The target is a stress-response A/B barrel domain-containing protein from Schumannella, possibly just one domain of it.

Target sequence: MLRHVLIFTLKSDDPTEKAHQVAEIRAKLVGLMDVIPEIKRMDVPADSTGIPRNGDFAIDSDFDDAAGLQAYIDHPAHVEVAKFIGTLVASRAAIDFTL

Starting nanobody, numbered sequentially along the chain: DVQLVESGGGLVQAGGSLRVSCAASGRTFGISIMGWFRQAPGKEREFVAAIIWSRGDTYYADSVKGRFTISRDSAKNTVYLQMNSLKPEDTAVYYCAADDDGFFLFSGVGSDNLYWGQGTQVTVSS

Predicted starting complex, target first:
Amino acid sequence: MLRHVLIFTLKSDDPTEKAHQVAEIRAKLVGLMDVIPEIKRMDVPADSTGIPRNGDFAIDSDFDDAAGLQAYIDHPAHVEVAKFIGTLVASRAAIDFTL
Amino acid sequence: DVQLVESGGGLVQAGGSLRVSCAASGRTFGISIMGWFRQAPGKEREFVAAIIWSRGDTYYADSVKGRFTISRDSAKNTVYLQMNSLKPEDTAVYYCAADDDGFFLFSGVGSDNLYWGQGTQVTVSS
């Protein structure tokens, strides 16, 4: 099992706008599980504390292995969701690790 | 990290054709999407075309659809942009870009989140 974790910062400074954006991002990402069988788990938590050093939301996901992760990243449905997310975010960081 | 080198730019008459190339070297694993941007004098860098490396799916800006074709050669780690029916408004520096996971290629123009080549000049004379 390979865990794929990303942390994003949104461009917006408005907490209400951020909450709406994260909700839409979550719906699109979780919806990919309907068409991308390589996704074994998809969670999209928002930061709860508002501490300035924290990101705004995360992708917390599981795949069987690196090949499954690459198939997800390359899937046309993911490309469209990633394009949408890219219009809203300023940065991302990532870690991939085996369980 | 990945290094991108464009080549094949030059001067061509309107209605002509030109092919530009982008060779990737160094860290080439884990790249999902490669593509082309262009920047005309006094304008923002704009998306031209992209290709999903492993699958070959292609994407084009509306202004180039039907005239430009992006392709890849997996053995050479190279993407190509075949530009046909060139117009003076296609004059620009053409930049190769790569994105590991697709978040920034389509919307992250000029972003530190992409890998960029140095560019190749394409000039279309009337």

All structures here are computed, and each swap's effect is judged from the modelled interface rather than measured.

## Mutant 1: F104Y, F106W

What do F104Y and F106W, both in CDR3, do to the starting nanobody, our first template?

Prediction: The mutant is a far poorer predicted binder. In the template, Phe104 lies against the target's Val89, Ser91 and Arg92, and Phe106 against its helix residues Val79 and Lys83. With the larger, more polar rings, the nanobody has no reliable modelled placement. Either swap could be responsible.

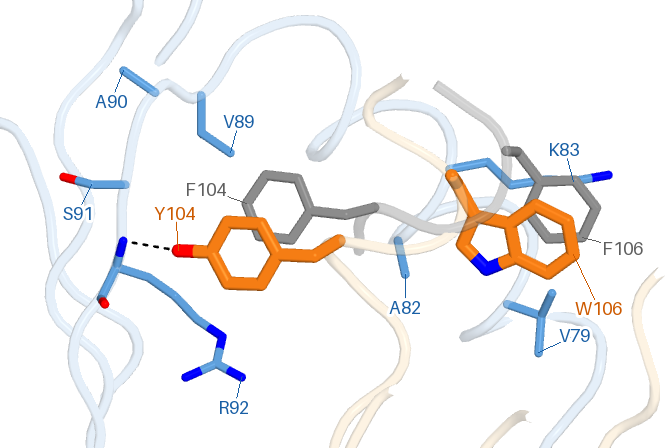
F104Y and F106W near target Val79, Lys83, Val89 and Arg92, with old side chains gray, new ones orange and target residues blue. Each close-up shows one of several predicted models, with close polar atoms joined by dashes; the discussion ignores those that don't recur across predictions.

## Mutant 2: D57N

What follows from removing a negative charge in CDR2 with D57N?

Prediction: Predicted binding is essentially unchanged, and the template stays. Aspartate and asparagine alike only graze the target's Pro76, so the charge seems to matter little at this edge.

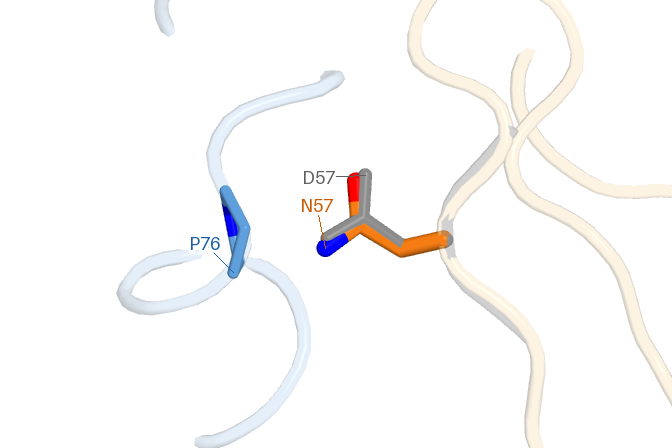
D57N beside target Pro76.

## Mutant 3: S107T, V109D

How does the design fare with S107T and V109D in CDR3?

Prediction: It is a better predicted binder and becomes the template. Thr107 still touches the target's Thr87 but gives up serine's hydrogen bond to the Gly86 backbone. Val109 had no lasting contact, whereas Asp109 forms a salt bridge with Lys11 in a target loop. The binder's Phe104 also gains contact with target Ala90. The charge pair is a plausible source of the gain, though neither swap is tried alone.

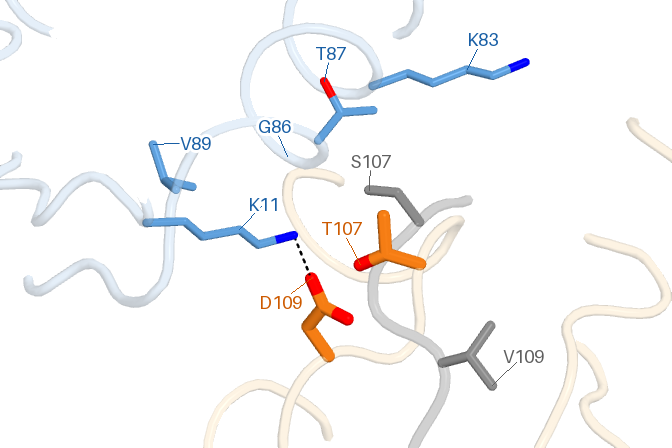
S107T and V109D with target Lys11, Gly86 and Thr87.

## Mutant 4: F106Y, N113R

What happens when CDR3 takes F106Y and N113R?

Prediction: A much poorer predicted binder results. The template's Asn113 hydrogen-bonds to the backbone of target Ala90, and its own backbone bonds to target Arg92. The mutant cannot be placed with confidence. An arginine might be repelled by Arg92, or the added hydroxyl might suit the Val79 and Lys83 patch badly.

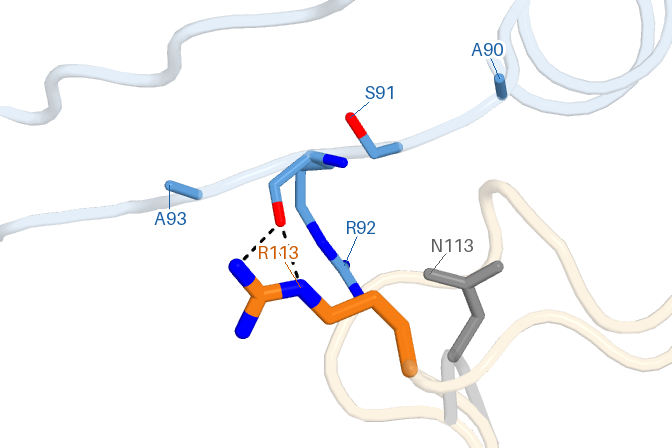
N113R beside target Ala90, Ser91 and Arg92.

## Mutant 5: F104L

What is the effect of F104L alone?

Prediction: This single swap makes a far poorer predicted binder. Phe104 covers the target from Val89 through Arg92, and with leucine the model finds no convincing arrangement. Leucine is also hydrophobic, which suggests that this stretch needs the broad, flat face of the ring.

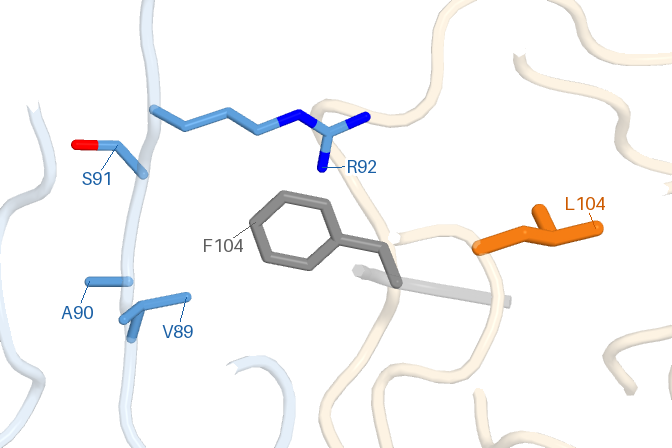
F104L against target Val89, Ala90, Ser91 and Arg92.

## Mutant 6: S54A, R55G

How does CDR2 respond to the smaller residues of S54A and R55G?

Prediction: The mutant is a poorer predicted binder. Ser54 hydrogen-bonds to the target's Asp74, which alanine can only touch. Arg55 rests against target Asp74 and Pro76, and glycine loses both contacts. Together the swaps probably leave this acidic helix residue less well partnered.

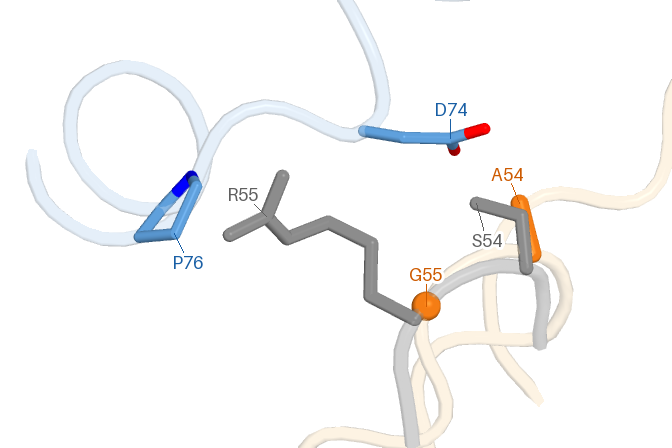
S54A and R55G near target Asp74 and Pro76.

## Mutant 7: Y59P

What does Y59P do in CDR2?

Prediction: It yields a much poorer predicted binder. Tyr59 touches the target's Val79, and proline does not. The binder's Ser32 also loses its hydrogen bond to target Asp74, and Ile52 and Arg55 lose contact with that residue. New contacts, including a bond from the binder's Gly30 backbone to target Gln70, do not compensate. Proline restricts the backbone and lacks an amide hydrogen, so it may distort CDR2.

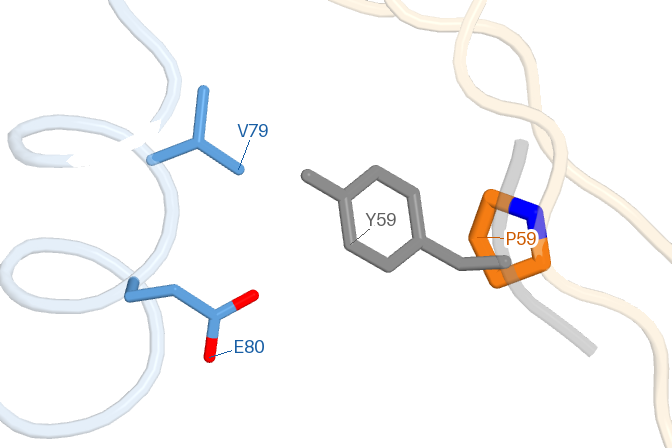
Y59P near target Val79 and Glu80.

## Mutant 8: I52H, G102L

What comes of pairing I52H in CDR2 with G102L in CDR3?

Prediction: The pair gives a far poorer predicted binder. In the template, Ile52 nestles against the target's Asp74 and Val79, while Gly102 just brushes its Ala82 and Lys83. The mutant's position on the target is uncertain. Histidine may be too polar beside Val79, or leucine too bulky so near the helix.

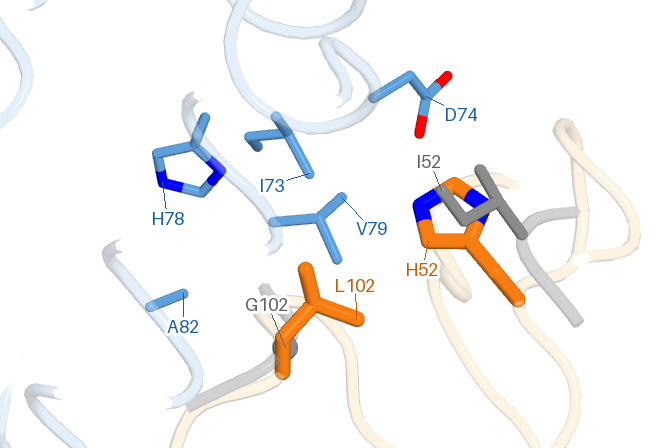
I52H and G102L near target Asp74, Val79 and Ala82.

## Mutant 9: Y59L, F106L

What if Y59L and F106L replace two rings with leucine?

Prediction: The mutant is neither a better nor a poorer predicted binder, and the template stays. Both positions lose contact with the target's Val79, although Leu106 holds on to Lys83. Elsewhere, the binder's Thr107 gains target Gly86, its Ile52 and Arg55 lose Asp74, and its Phe104 loses Ala90. The contacts do not explain why these losses cost so little. Neither ring appears essential, which points to backbone distortion as the trouble with Y59P.

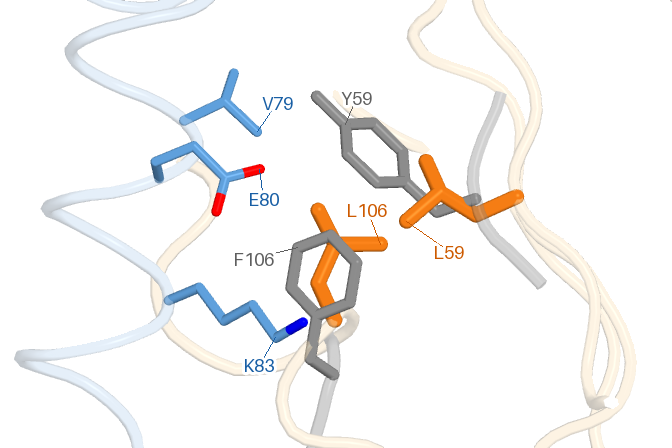
Y59L and F106L near target Val79, Glu80 and Lys83.

## Mutant 10: Y59F, N113L

How do Y59F in CDR2 and N113L in CDR3 work together?

Prediction: They make a far poorer predicted binder, with no dependable modelled complex. Phenylalanine retains the ring that met the target's Val79, but leucine cannot make Asn113's side-chain hydrogen bond to the target's Ala90 backbone. Since position 59 accepted leucine in mutant 9, N113L is the likelier cause, though it is not isolated.

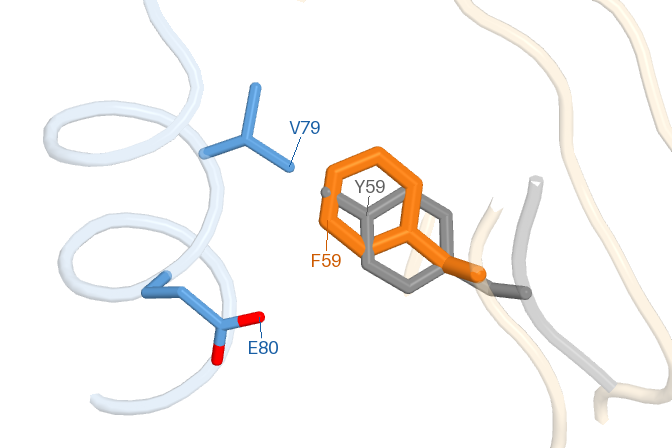
Y59F near target Val79 and Glu80.

## Mutant 11: F104I

What does the branched side chain of F104I do?

Prediction: Again the mutant is a much poorer predicted binder. The ring's contacts with target Val89 through Arg92 give way to an unresolved interface. With leucine and isoleucine each failing alone, shape and area probably matter here beyond simple hydrophobicity.

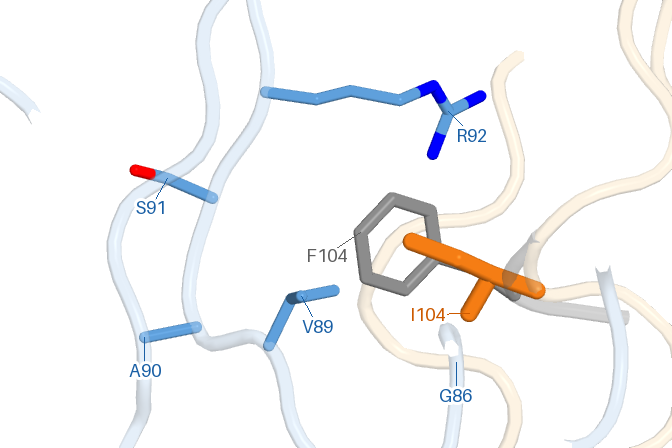
F104I against target Val89, Ala90, Ser91 and Arg92.

## Mutant 12: N113Q

What happens when N113Q lengthens this CDR3 amide by one carbon?

Prediction: The result is a better predicted binder, so it is the new template. Asn113 bonded to the target's Ala90 backbone. Gln113 instead lies against target Ser91 and hydrogen-bonds to the Arg92 backbone, while keeping its own backbone bond to Arg92. The binder's Asp101 also settles against that arginine. The longer neutral amide seems to fit the exposed strand better, in a way that arginine or leucine may not.

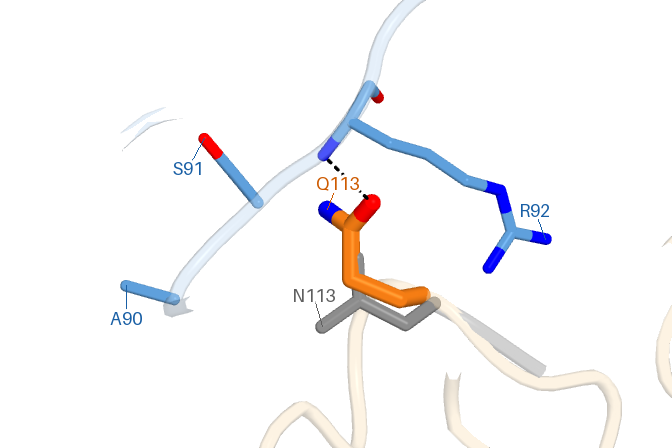
N113Q beside target Ala90, Ser91 and Arg92.

## Mutant 13: D101G, F104I

How does the template respond to D101G combined with F104I?

Prediction: It turns into a far poorer predicted binder. Gly101 loses aspartate's salt bridge to the target's Arg92, and the nanobody shifts. Ile104 leaves the Val89 to Arg92 stretch for target Phe8 and Ala82. The binder's Phe103 loses target Leu6 and picks up Val79 and Lys83, while its Ser32 loses the bond to Asp74. F104I was already harmful alone, so the cost of D101G is unknown.

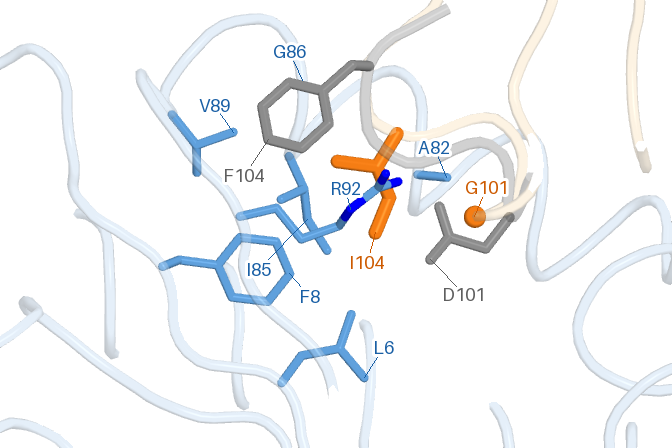
D101G and F104I near target Phe8, Ala82, Val89 and Arg92, with the old binder laid onto the new pose.

## Mutant 14: S54R, F103M

What is the outcome of S54R in CDR2 with F103M in CDR3?

Prediction: This mutant is a much poorer predicted binder. Arg54 replaces serine's hydrogen bond to the target's Asp74 with a salt bridge and also touches Gln70. Phe103 sits among target Leu6, Phe8, Ala82 and Ile85, and methionine no longer reaches Leu6. The hydrophobic pocket may be underfilled, or arginine may crowd the helix. Either way, a new salt bridge does not guarantee a gain.

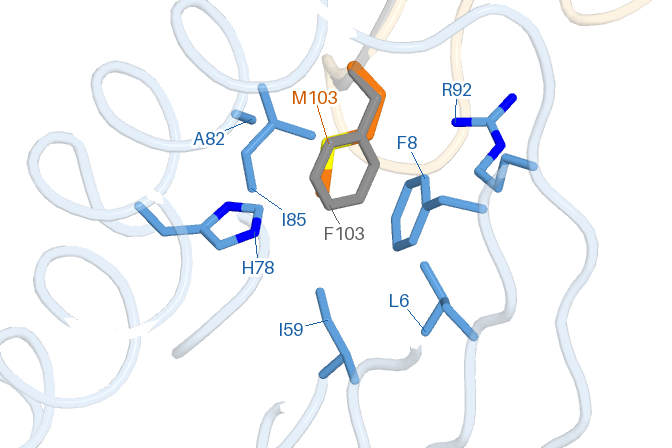
F103M among target Leu6, Phe8, Ala82 and Ile85.

## Mutant 15: F104Y, F106H

What do F104Y and F106H do in CDR3?

Prediction: A far poorer predicted binder emerges, and its placement is unreliable. The swaps add polarity where the phenylalanines met target Val89 through Arg92, and Val79 and Lys83. F104Y is shared with mutant 1, making its hydroxyl a suspect, but position 106 changes both times too.

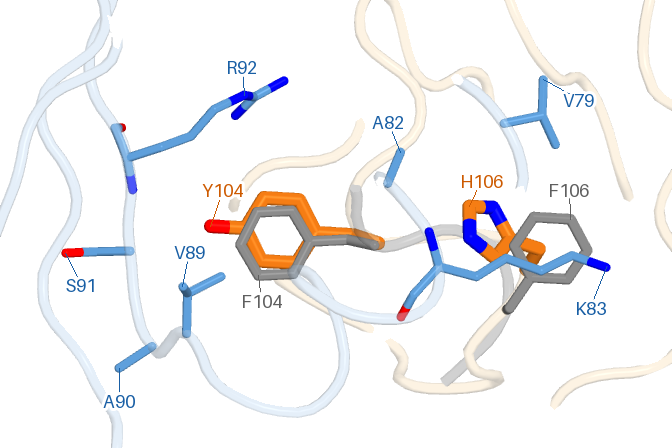
F104Y and F106H near target Val79, Lys83, Val89 and Arg92.

## Mutant 16: I33L, L105I

What follows from I33L in CDR1 and L105I in CDR3?

Prediction: The mutant is a better predicted binder and takes over as template. Ile33 touched the target's Val79 at the start but no longer does so steadily in the template, and Leu33 restores that contact. Position 105 has no lasting target contact with either residue. The binder's Ile52 gains target Pro76, and Gln113 adds a hydrogen bond to Arg92, while Asp101 and Thr107 lose their packing against Arg92 and Thr87, respectively. Leucine may fit Val79 better, but L105I could contribute by shaping CDR3.

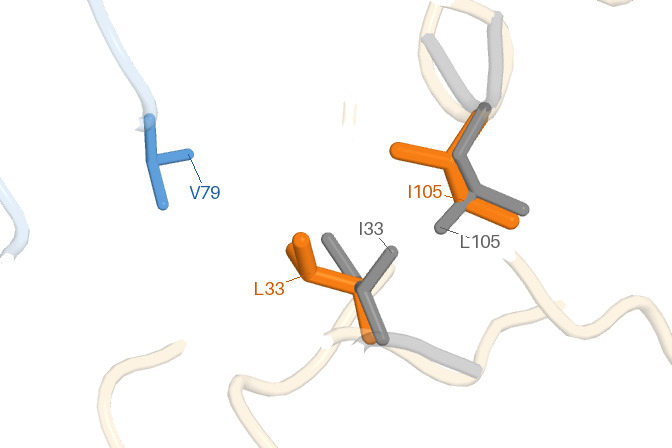
I33L and L105I, with target Val79.

## What the target wants

The best design is mutant 16, carrying I33L, L105I, S107T, V109D and N113Q. It is a far better predicted binder than the start, with a confidently modelled interface.

Final sequence: DVQLVESGGGLVQAGGSLRVSCAASGRTFGISLMGWFRQAPGKEREFVAAIIWSRGDTYYADSVKGRFTISRDSAKNTVYLQMNSLKPEDTAVYYCAADDDGFFIFTGDGSDQLYWGQGTQVTVSS

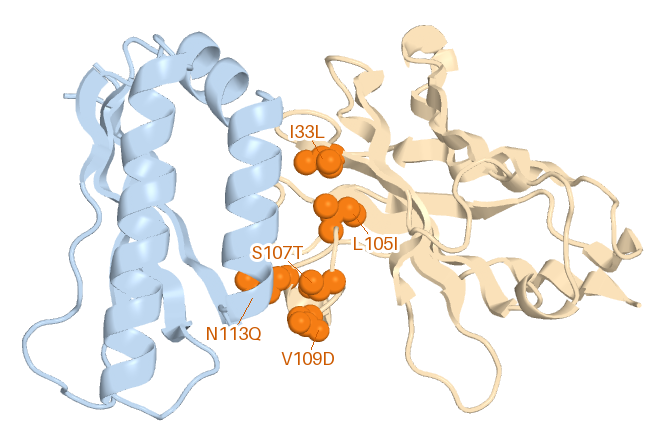
The whole final complex, with the target pale blue, the binder pale orange and side chains that differ from the start as orange spheres.

The predictions favor a hydrophobic CDR3 core. Phenylalanine at binder position 104, spanning target Val89 to Arg92, has the firmest support. Phe103 fills the target's Leu6, Phe8, Ala82 and Ile85 pocket, and position 106 takes phenylalanine or leucine beside Lys83.

Around that core, they favor acidic residues facing the target's basic ones: Asp99 and Asp101 at Arg92, and Asp109 at Lys11. Position 113 does best with glutamine, a neutral amide that bonds to the target strand. On the helix, the best design meets target Asp74 with Ser32, Ser54 and Arg55, and covers Val79 with Leu33, Ile52, Tyr59 and Phe106.

The predictions argue against leucine or isoleucine at 104 and proline at 59. With less certainty, because the swaps came in pairs, they also disfavor polar or larger rings at 104 and 106, arginine or leucine at 113, methionine at 103, bulk at 102, and replacing CDR2's Ile52, Ser54 or Arg55.